Scientist: The target is a NUDIX hydrolase from Leuconostoc: MNKIKMEQKNISYKSLIYQNQTILSSATVIILDDSKVLVGWNTWREQWELPSGHIEPGEKPIDAALRETSEEVHLNLNHIAYLDSFSVQRSTNEREHLRVVYVSHVNSSVSKEFIYNASEDENNKTQWIPLIQILNMANIDYSDWYILKALYKQLRV

The starting antibody Fv, numbered sequentially along each chain, is: VH: EVQLVESGGGVVQPGRSLRLSCAASEFTFSDFDMHWVRQAPGKGLEWVALIGAYNDNKYYADSVKGRFTISRDNSKNTLYLQMNSLRAEDTAVYYCARIVRFPDEDDDYGDVWGQGTTVTVSS VL: EIVMTQSPAFMSATPGDKVNISCKASQDVYSFLNWYQQKPGEAAIFIIQEADTLQPGISPRFSGSGYGTDFTLTINNIESEDAAYYFCLQNYAVPYTFGGGTKVEIK

Structure prediction before any mutation:
């Protein structure tokens, strides 16, 4: 039976880039308005997900994060901060992959512009949902849940 | 304190219908997935249905699919279970529940179950 | 659907005993495993969240452990008031599923 194994790395961005360049797989931005996070419902996978995208060869993780945000939620964020990276291993026979995670704090005027409109991709719907409620919703991607739980614990310190 | 109060149970004949209600108080009802759970006399617990908070998705146990419909009215803080084509094996105490994975660090946040309402299906 | 198997189905214990109740999942549920206590004629009481997190107001004699597919509820220094049914629930994937329950009696 395959198990997804997750680990928060607790390493600086500098250490991450220096030591782990070849195993970086994706970049994710958690877009936060106070206590609410922007998440999407994926109709094919039938689950809630964070915006995330593959890091292309030669692309810096921050540039992948900004590109994916522009592509998936159609917004250009001015400031994002590195949170941490998280290892994901889908089975003992597969390589560990790293998800690089950033946080962007937006104000209420920007978050009001994120009001869901019918998008060209009707398979994905986005909503602003309180972080604590996301952690308790059915059908959230486990990898994203793990990351969001880590964020929640950090914000309450 | 968070409270869930079920109503609408009773004795009915096979093939008939009942509608259960669950009144919620002391939490933001619209923010939570809500559940029905049942327990047949002398038996274990069975999860029955779930309605999602933010996309209104509905999920059912195989034993009730096509016969039961879960719904909610957030303006009234009320959860419903419409039970059609009732069978003898649907006889149970029906519990309304809020089921969580990660409690808020506030003491009032966690799983909450109602006291239940009894449905008896017999000829 | 994910099948949850509890064992034993029934046990009898003496006050002061240490009791272990097993819950095994047919698939990986990670840490998404809750425990409930249900006394006769009453609604279930939430006792353990996320495999090992004791709920406020629940005696520290209760503890939970496990990850993935194998989970244990432990009752240390069992007391007569602990006589009840104990159920596990996986809340990782819909349909959510309960274990068959363990009836604990105190002599």
């Amino acid at each position: 039976m395959n198990k997804i194994k997750m680990e928060q790395k607790n390493i600086s961005y500098k250490s991450l880039i220096y030591q782990n360049q070849t195993i970086l797989s994706s970049a994710t931005v958690i877009i936060l308005d106070d206590s609410k996070v922007l998440v999407g419902w994926n109709t094919w996978r039938e689950q809630w997900e964070l915006p995330s995208g593959h890091i292309e060869p030669g692309e810096k993780p921050i540039d992948a994060a900004l590109r994916e945000t522009s592509e998936e939620v159609h917004l250009n964020l001015n400031h994002i901060a590195y949170l941490d990276s998280f290892s994901v291993q889908r089975s003992t026979n597969e390589r560990e992959h790293l998800r690089v995670v950033y946080v962007s704090h937006v104000n209420s005027s920007v978050s009001k512009e994120f009001i869901y409109n019918a998008s060209e991709d009707e398979n994905n719907k986005t909503q602003w949902i309180p972080l604590i409620q996301i952690l308790n919703m059915a059908n959230i991607d486990y990898s994203d849940w793990y990351i969001l739980k880590a964020l929640y614990k950090q914000l309450r310190v | 304190e968070v409270q869930l109060v079920e109503s609408g149970g009773g004795v009915v004949q096979p093939g008939r219908s009942l509608r259960l209600s669950c009144a919620a108080s002391e939490f933001t009802f619209s923010d939570f997935d809500m559940h029905w759970v049942r327990q047949a006399p002398g038996k274990g617990l069975e999860w029955v249905a779930l309605i999602g908070a933010y996309n209104d998705n509905k999920y059912y146990a195989d034993s009730v699919k096509g016969r039961f419909t879960i719904s909610r009215d957030n303006s009234k803080n009320t959860l419903y279970l419409q039970m059609n084509s009732l069978r003898a094996e649907d006889t149970a105490v029906y519990y309304c529940a809020r089921i969580v994975r990660f409690p808020d660090e506030d003491d009032d946040y966690g799983d909450v179950w109602g006291q239940g309402t009894t449905v008896t299906v017999s000829s | 659907e994910i099948v949850m198997t509890q064992s034993p189905a029934f046990m009898s214990a003496t006050p002061g005993d240490k009791v272990n109740i097993s819950c095994k999942a047919s698939q990986d549920v990670y840490s998404f495993l809750n425990w409930y206590q249900q006394k006769p004629g009453e609604a279930a009481i939430f006792i353990i969240q996320e495999a090992d997190t004791l709920q406020p107001g629940i005696s520290p004699r209760f503890s939970g452990s496990g990850y993935g597919t194998d989970f244990t509820l432990t009752i240390n220094n069992i007391e007569s008031e602990d006589a009840a049914y104990y159920f596990c629930l996986q809340n990782y994937a819909v349909p959510y599923t309960f274990g068959g329950g363990t009836k604990v009696e105190i002599k």

Colleague: All structures and outcomes here are computed predictions, with nothing measured in a lab.

Scientist: What does heavy-chain D104E do?

Colleague: Asp104, in CDR-H3, contacts target Ile132, hydrogen-bonds to Tyr152 and forms a salt bridge with Arg156. The substitution is predicted to be harmless, and the starting design stays. Glutamate rests against target Tyr152 and keeps the salt bridge, though heavy-chain Glu105 loses its own. Either acid seems to serve.

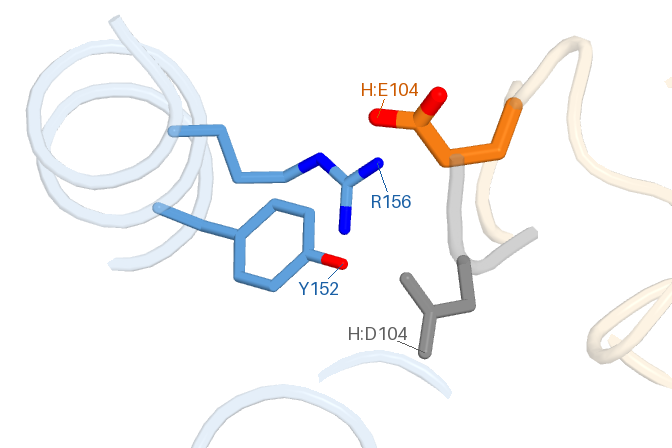
Heavy-chain D104E near target Tyr152 and Arg156 (blue), with the old side chain (gray) overlaid on the pose of the new one (orange). Each close-up shows one of several predicted models, with close polar atoms joined by dashes; some don't hold up in repeat predictions, and the text doesn't count them.

Scientist: And methionine there, heavy-chain D104M?

Colleague: Replacing that same aspartate ranks lower. Methionine touches target Ile132 but bonds to neither Tyr152 nor Arg156, and heavy-chain Phe102 loses target Lys153. Since glutamate is tolerated, the negative charge probably matters more than the exact length.

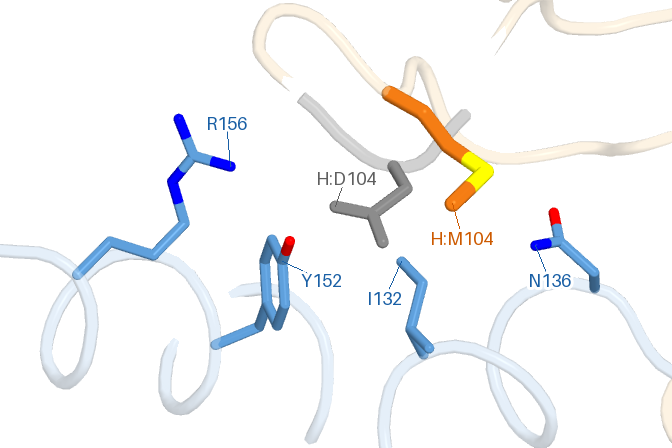
Heavy-chain D104M with target Ile132, Asn136, Tyr152 and Arg156.

Scientist: What about heavy-chain Y54T with V100S?

Colleague: Tyr54, in CDR-H2, lies against target Trp48, Ile129 and Met137, and its backbone bonds to Gln127. Val100, in CDR-H3, contacts target Asn136. The pair is predicted to be harmful. Ser100 hydrogen-bonds to that asparagine, but Thr54 only grazes target Gln133. The pose shifts, and heavy-chain Asp33 loses its bond to the backbone of target Ala138. Removing a ring from a hydrophobic patch is a plausible cause, though neither substitution is tested alone.

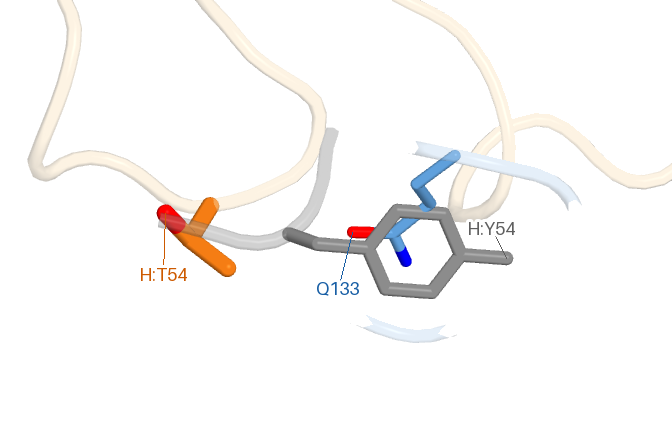
Heavy-chain Y54T near target Gln133, with the old binder overlaid on the new pose.

Scientist: How does heavy-chain D31G fare with light-chain S31E?

Colleague: Asp31, in CDR-H1, contacts target Gln133, while Ser31, in CDR-L1, hardly reaches target Trp145. This variant ranks higher and becomes the best design so far. Light-chain Glu31 lies against target Tyr142 and Trp145, hydrogen-bonds to Tyr142 and forms a salt bridge with Lys149. Heavy-chain Gly31 largely withdraws from target Gln133, which now bonds to heavy-chain Tyr54. The glutamate's reach and charge may help, as may the room glycine leaves.

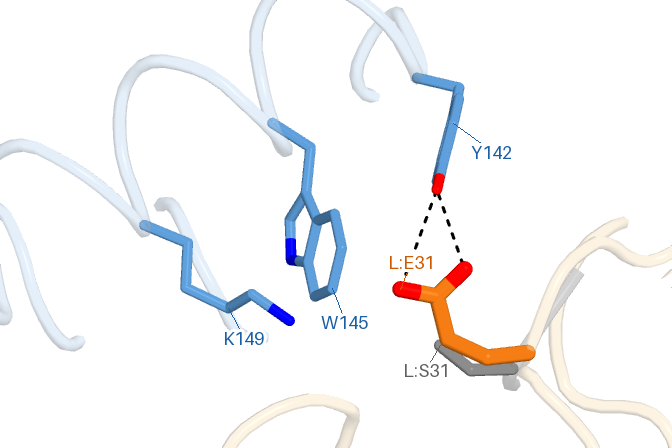
Light-chain S31E with target Tyr142, Trp145 and Lys149.

Scientist: On that background, what do heavy-chain T28V and light-chain V94D do?

Colleague: Thr28, in CDR-H1, just brushes target Gln133, as Val94, in CDR-L3, does target Asn139. The variant ranks far lower. No reliable pose emerges, so contacts cannot explain the drop. An unpartnered charge at the interface could be costly, but either substitution might be responsible.

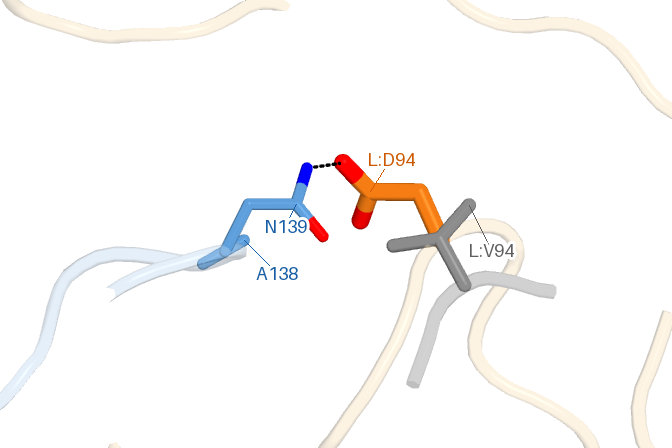
Light-chain V94D with target Ala138 and Asn139.

Scientist: What happens with heavy-chain F102Q?

Colleague: Phe102, in CDR-H3, nestles among target Ile132, Leu135, Lys149, Tyr152 and Lys153, with its backbone bonded to Asn136. The substitution is predicted to be harmful. Glutamine only skims target Asn136 and Lys149, and heavy-chain Asp104 and light-chain Glu31 lose their salt bridges. This pocket, lined by hydrophobic residues and lysine carbon chains, probably suits an aromatic ring better than a polar amide.

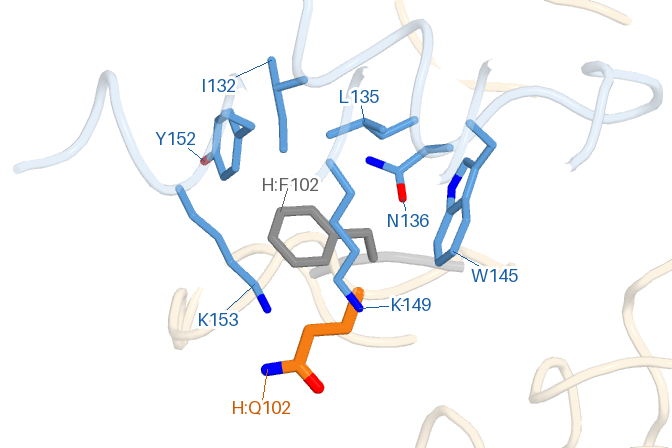
Heavy-chain F102Q among target residues including Ile132, Leu135, Lys149, Tyr152 and Lys153.

Scientist: And heavy-chain D33F?

Colleague: Asp33, in CDR-H1, touches target Met137 and hydrogen-bonds to the backbone of Ala138. The variant ranks about the same and is not kept. Phenylalanine gives up the bond and rests on target Asn136 and Met137. Heavy-chain Tyr54 meanwhile trades target Gln127, Gln133 and Met137 for Lys36 and Pro130, so gains and losses appear to cancel.

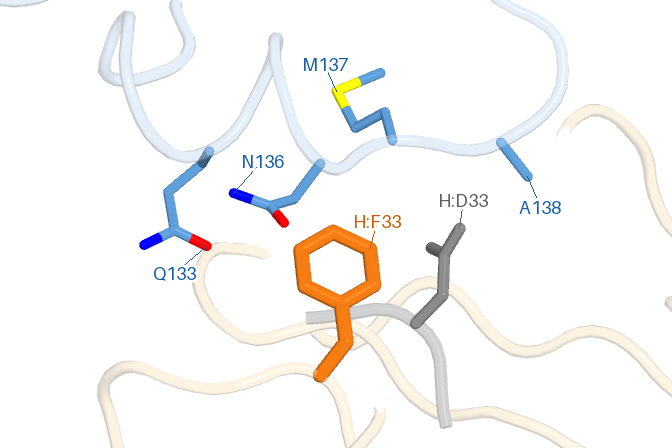
Heavy-chain D33F with target Gln133, Asn136, Met137 and Ala138.

Scientist: What about heavy-chain N57R with R101K?

Colleague: Asn57, in CDR-H2, scarcely meets target Trp41. Arg101, in CDR-H3, bonds through its backbone to target Asn136 and through its side chain to the backbone of target Met137. Together the substitutions are predicted to be helpful, and both carry forward. Arg57 lies against target Trp41. Lys101 keeps the earlier bonds, adds one to the backbone of target Ala138 and fits against Met137 and Ala138, although heavy-chain Tyr59 loses its bond to target Asn139. Lysine's compact tip may suit this loop's carbonyls, and arginine may cover the tryptophan better, but their shares cannot be separated.

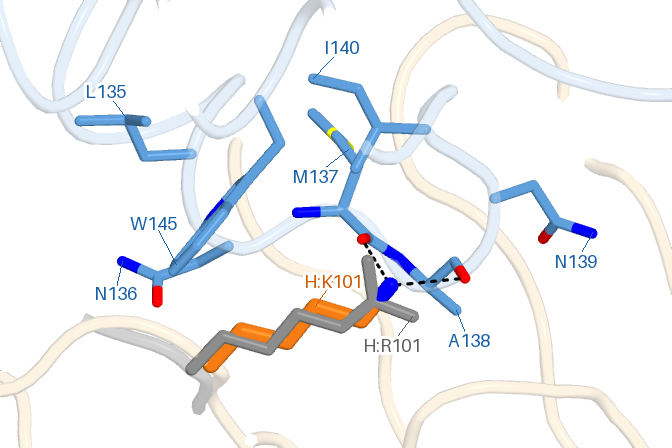
Heavy-chain R101K with target Leu135 through Ile140 and Trp145.

Scientist: How does heavy-chain R57A do with light-chain Y96W?

Colleague: Arg57 rests on target Trp41, and Tyr96, in CDR-L3, on target Ala138. This variant ranks lower than the best design so far. Light-chain Trp96 keeps its contact, while heavy-chain Ala57 hardly reaches target Trp41. Uncovering that ring may be the cost, though the bulkier light-chain residue could contribute.

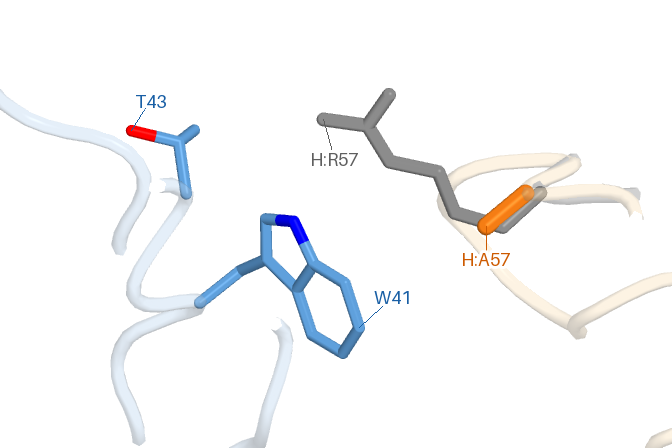
Heavy-chain R57A with target Trp41 and Thr43.

Scientist: What do heavy-chain G31T and D106T do?

Colleague: Gly31 only brushes target Gln133 and Met137, and Asp106, in CDR-H3, has a salt bridge with target Arg156 in this design. The pair is predicted to be harmful. Thr31 contacts target Gln133, while Thr106 finds no lasting partner. Heavy-chain Asp33 and Lys101 stop packing against target Met137, and heavy-chain Tyr54 leaves target Trp48. The lost charge, crowding at position 31, or both could explain it.

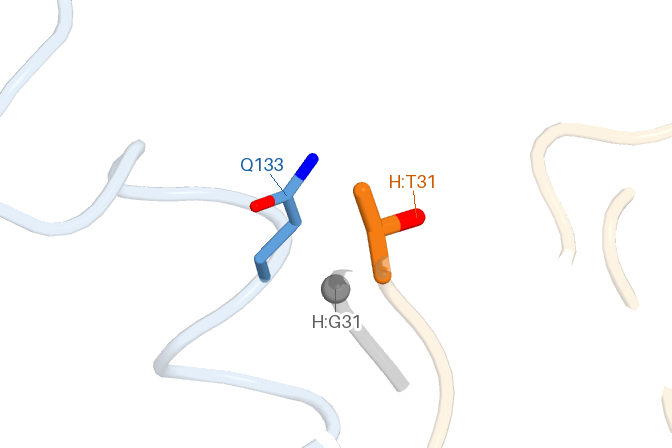
Heavy-chain G31T with target Gln133.

Scientist: And heavy-chain R57V alone?

Colleague: This again replaces the arginine on target Trp41. It is predicted to be harmless, and arginine stays. Valine still lies against the ring, and heavy-chain Tyr59 regains its bond to target Asn139, while heavy-chain Lys101 loses its packing against target Met137. Contact with the tryptophan thus seems to matter more than positive charge.

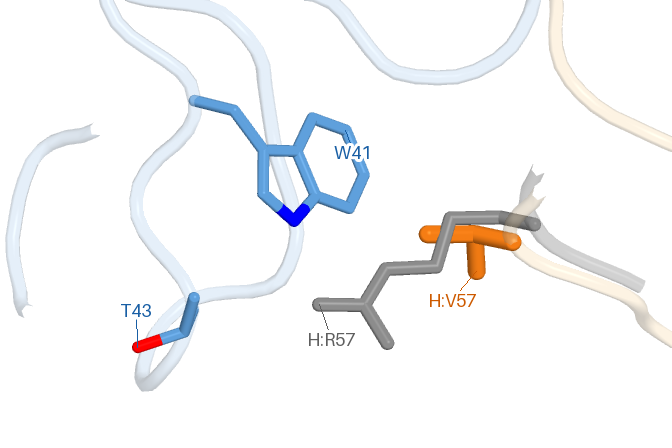
Heavy-chain R57V with target Trp41 and Thr43.

Scientist: What happens with light-chain Y30V?

Colleague: Tyr30, in CDR-L1, touches target Ile4 and Tyr142. The variant ranks higher and becomes the best design so far. Valine keeps only the Tyr142 contact, and light-chain Thr69, in the framework, now meets target Lys3. A smaller side chain may let the target's N-terminal segment settle against the light chain.

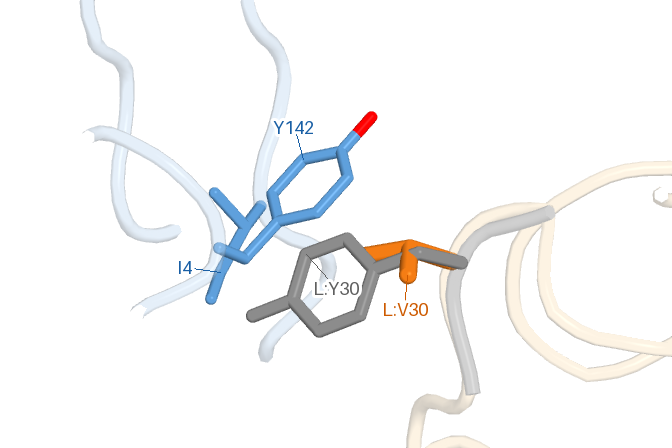
Light-chain Y30V with target Ile4 and Tyr142.

Scientist: What about heavy-chain F32N with light-chain Y92H?

Colleague: Phe32, in CDR-H1, rests on target Asn136, and Tyr92, in CDR-L3, grazes target Ile4, Ala138 and Tyr142. The ranking is essentially unchanged, so neither is kept. Asn32 has no stable contact, His92 remains peripheral, and heavy-chain Asp104 picks up target Tyr152. Neither original ring appears essential.

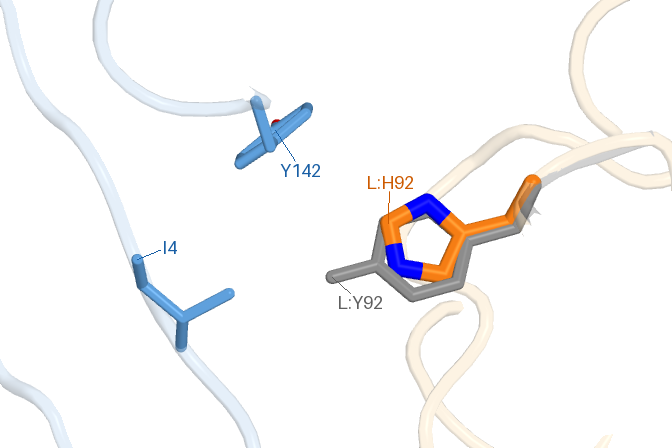
Light-chain Y92H with target Ile4 and Tyr142.

Scientist: And heavy-chain G52A with light-chain A93K?

Colleague: Neither Gly52, in CDR-H2, nor Ala93, in CDR-L3, consistently touches the target. The pair is predicted to be harmless and is not carried forward. Ala52 still has no partner, and Lys93 just reaches target Gln47. Light-chain Tyr92 settles against target Tyr142, while heavy-chain Leu50 and Tyr54 lose target Ala138 and Trp48, respectively. Both sites probably tolerate these changes because they lie outside the main contacts.

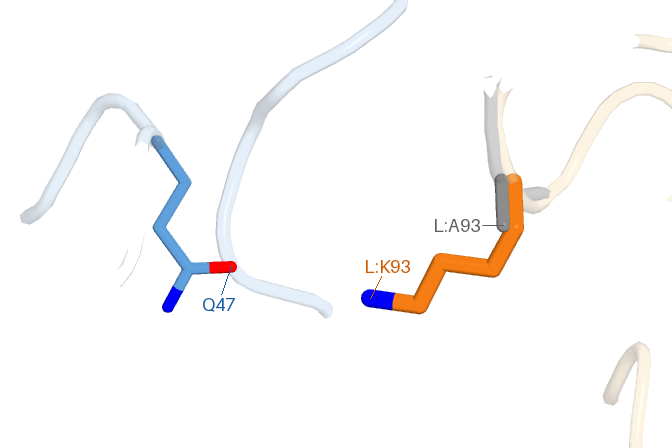
Light-chain A93K with target Gln47.

Scientist: How does heavy-chain D107L fare with light-chain F32A?

Colleague: Asp107, in CDR-H3, now holds the salt bridge to target Arg156, and Phe32, in CDR-L1, lies against target Tyr142 and Trp145. This variant is predicted to be very harmful. Leu107 only skims target Ile132 and Tyr152, and Ala32 has no lasting contact. Light-chain Glu31 also loses target Trp145, light-chain Tyr67 its bond to target Tyr142, and heavy-chain Phe32 its contact with target Asn136. Losing a charge pair and aromatic packing together probably explains the drop, though their shares are unknown.

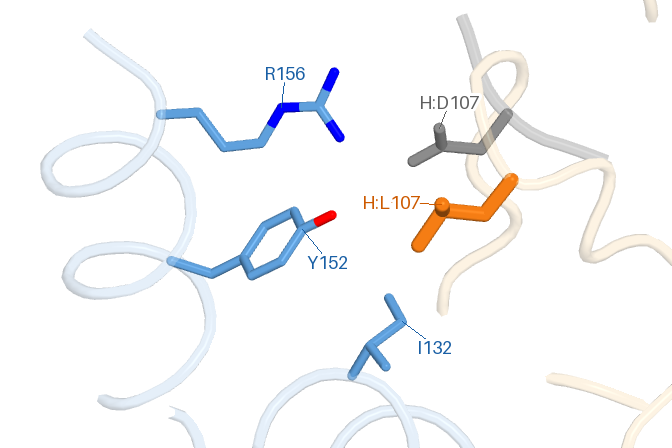
Heavy-chain D107L with target Ile132, Tyr152 and Arg156.

Scientist: Which design is best overall?

Colleague: The one with heavy-chain D31G, N57R and R101K and light-chain Y30V and S31E. It ranks far higher than the start and has a confidently predicted interface: VH: EVQLVESGGGVVQPGRSLRLSCAASEFTFSGFDMHWVRQAPGKGLEWVALIGAYNDRKYYADSVKGRFTISRDNSKNTLYLQMNSLRAEDTAVYYCARIVKFPDEDDDYGDVWGQGTTVTVSS VL: EIVMTQSPAFMSATPGDKVNISCKASQDVVEFLNWYQQKPGEAAIFIIQEADTLQPGISPRFSGSGYGTDFTLTINNIESEDAAYYFCLQNYAVPYTFGGGTKVEIK

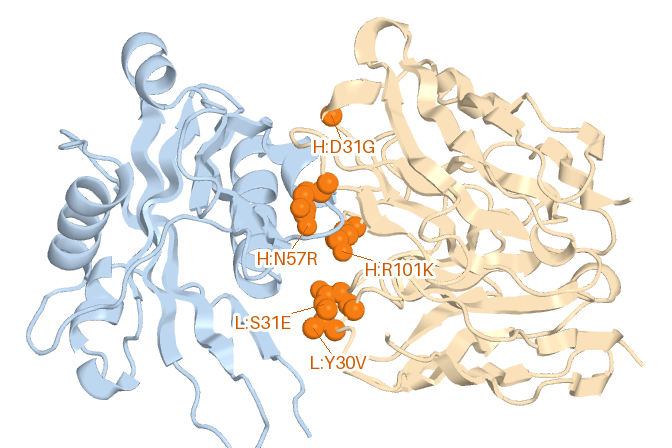
The final complex, with the target pale blue, the binder pale orange and the side chains that differ from the start as orange spheres.

Scientist: So what does this target want from a binder?

Colleague: In the heavy chain, the predictions favor aromatic Phe102 in the pocket around target Leu135 and Tyr152, and a CDR-H3 acid facing target Arg156, a role that moves along the loop and ends with Asp107. They favor Tyr54 against target Trp48, Ile129 and Met137, Lys101 bonding to the target backbone at Ala138, and glycine at 31. Position 57 seems to need enough side chain to cover target Trp41, whether arginine or valine.

In the light chain, they favor compact Val30, acidic Glu31 and aromatic Phe32 around target Tyr142 and Trp145. Of these preferences, only those at heavy-chain 57, 102 and 104 and light-chain 30 draw on single substitutions, so the rest are less certain.

The predictions argue against a polar amide at heavy-chain 102, removing the acids facing target Arg156, and trimming the rings at heavy-chain 54 or light-chain 32. They also disfavor heavy-chain T28V with light-chain V94D, so faint contact does not guarantee that a position is free to change.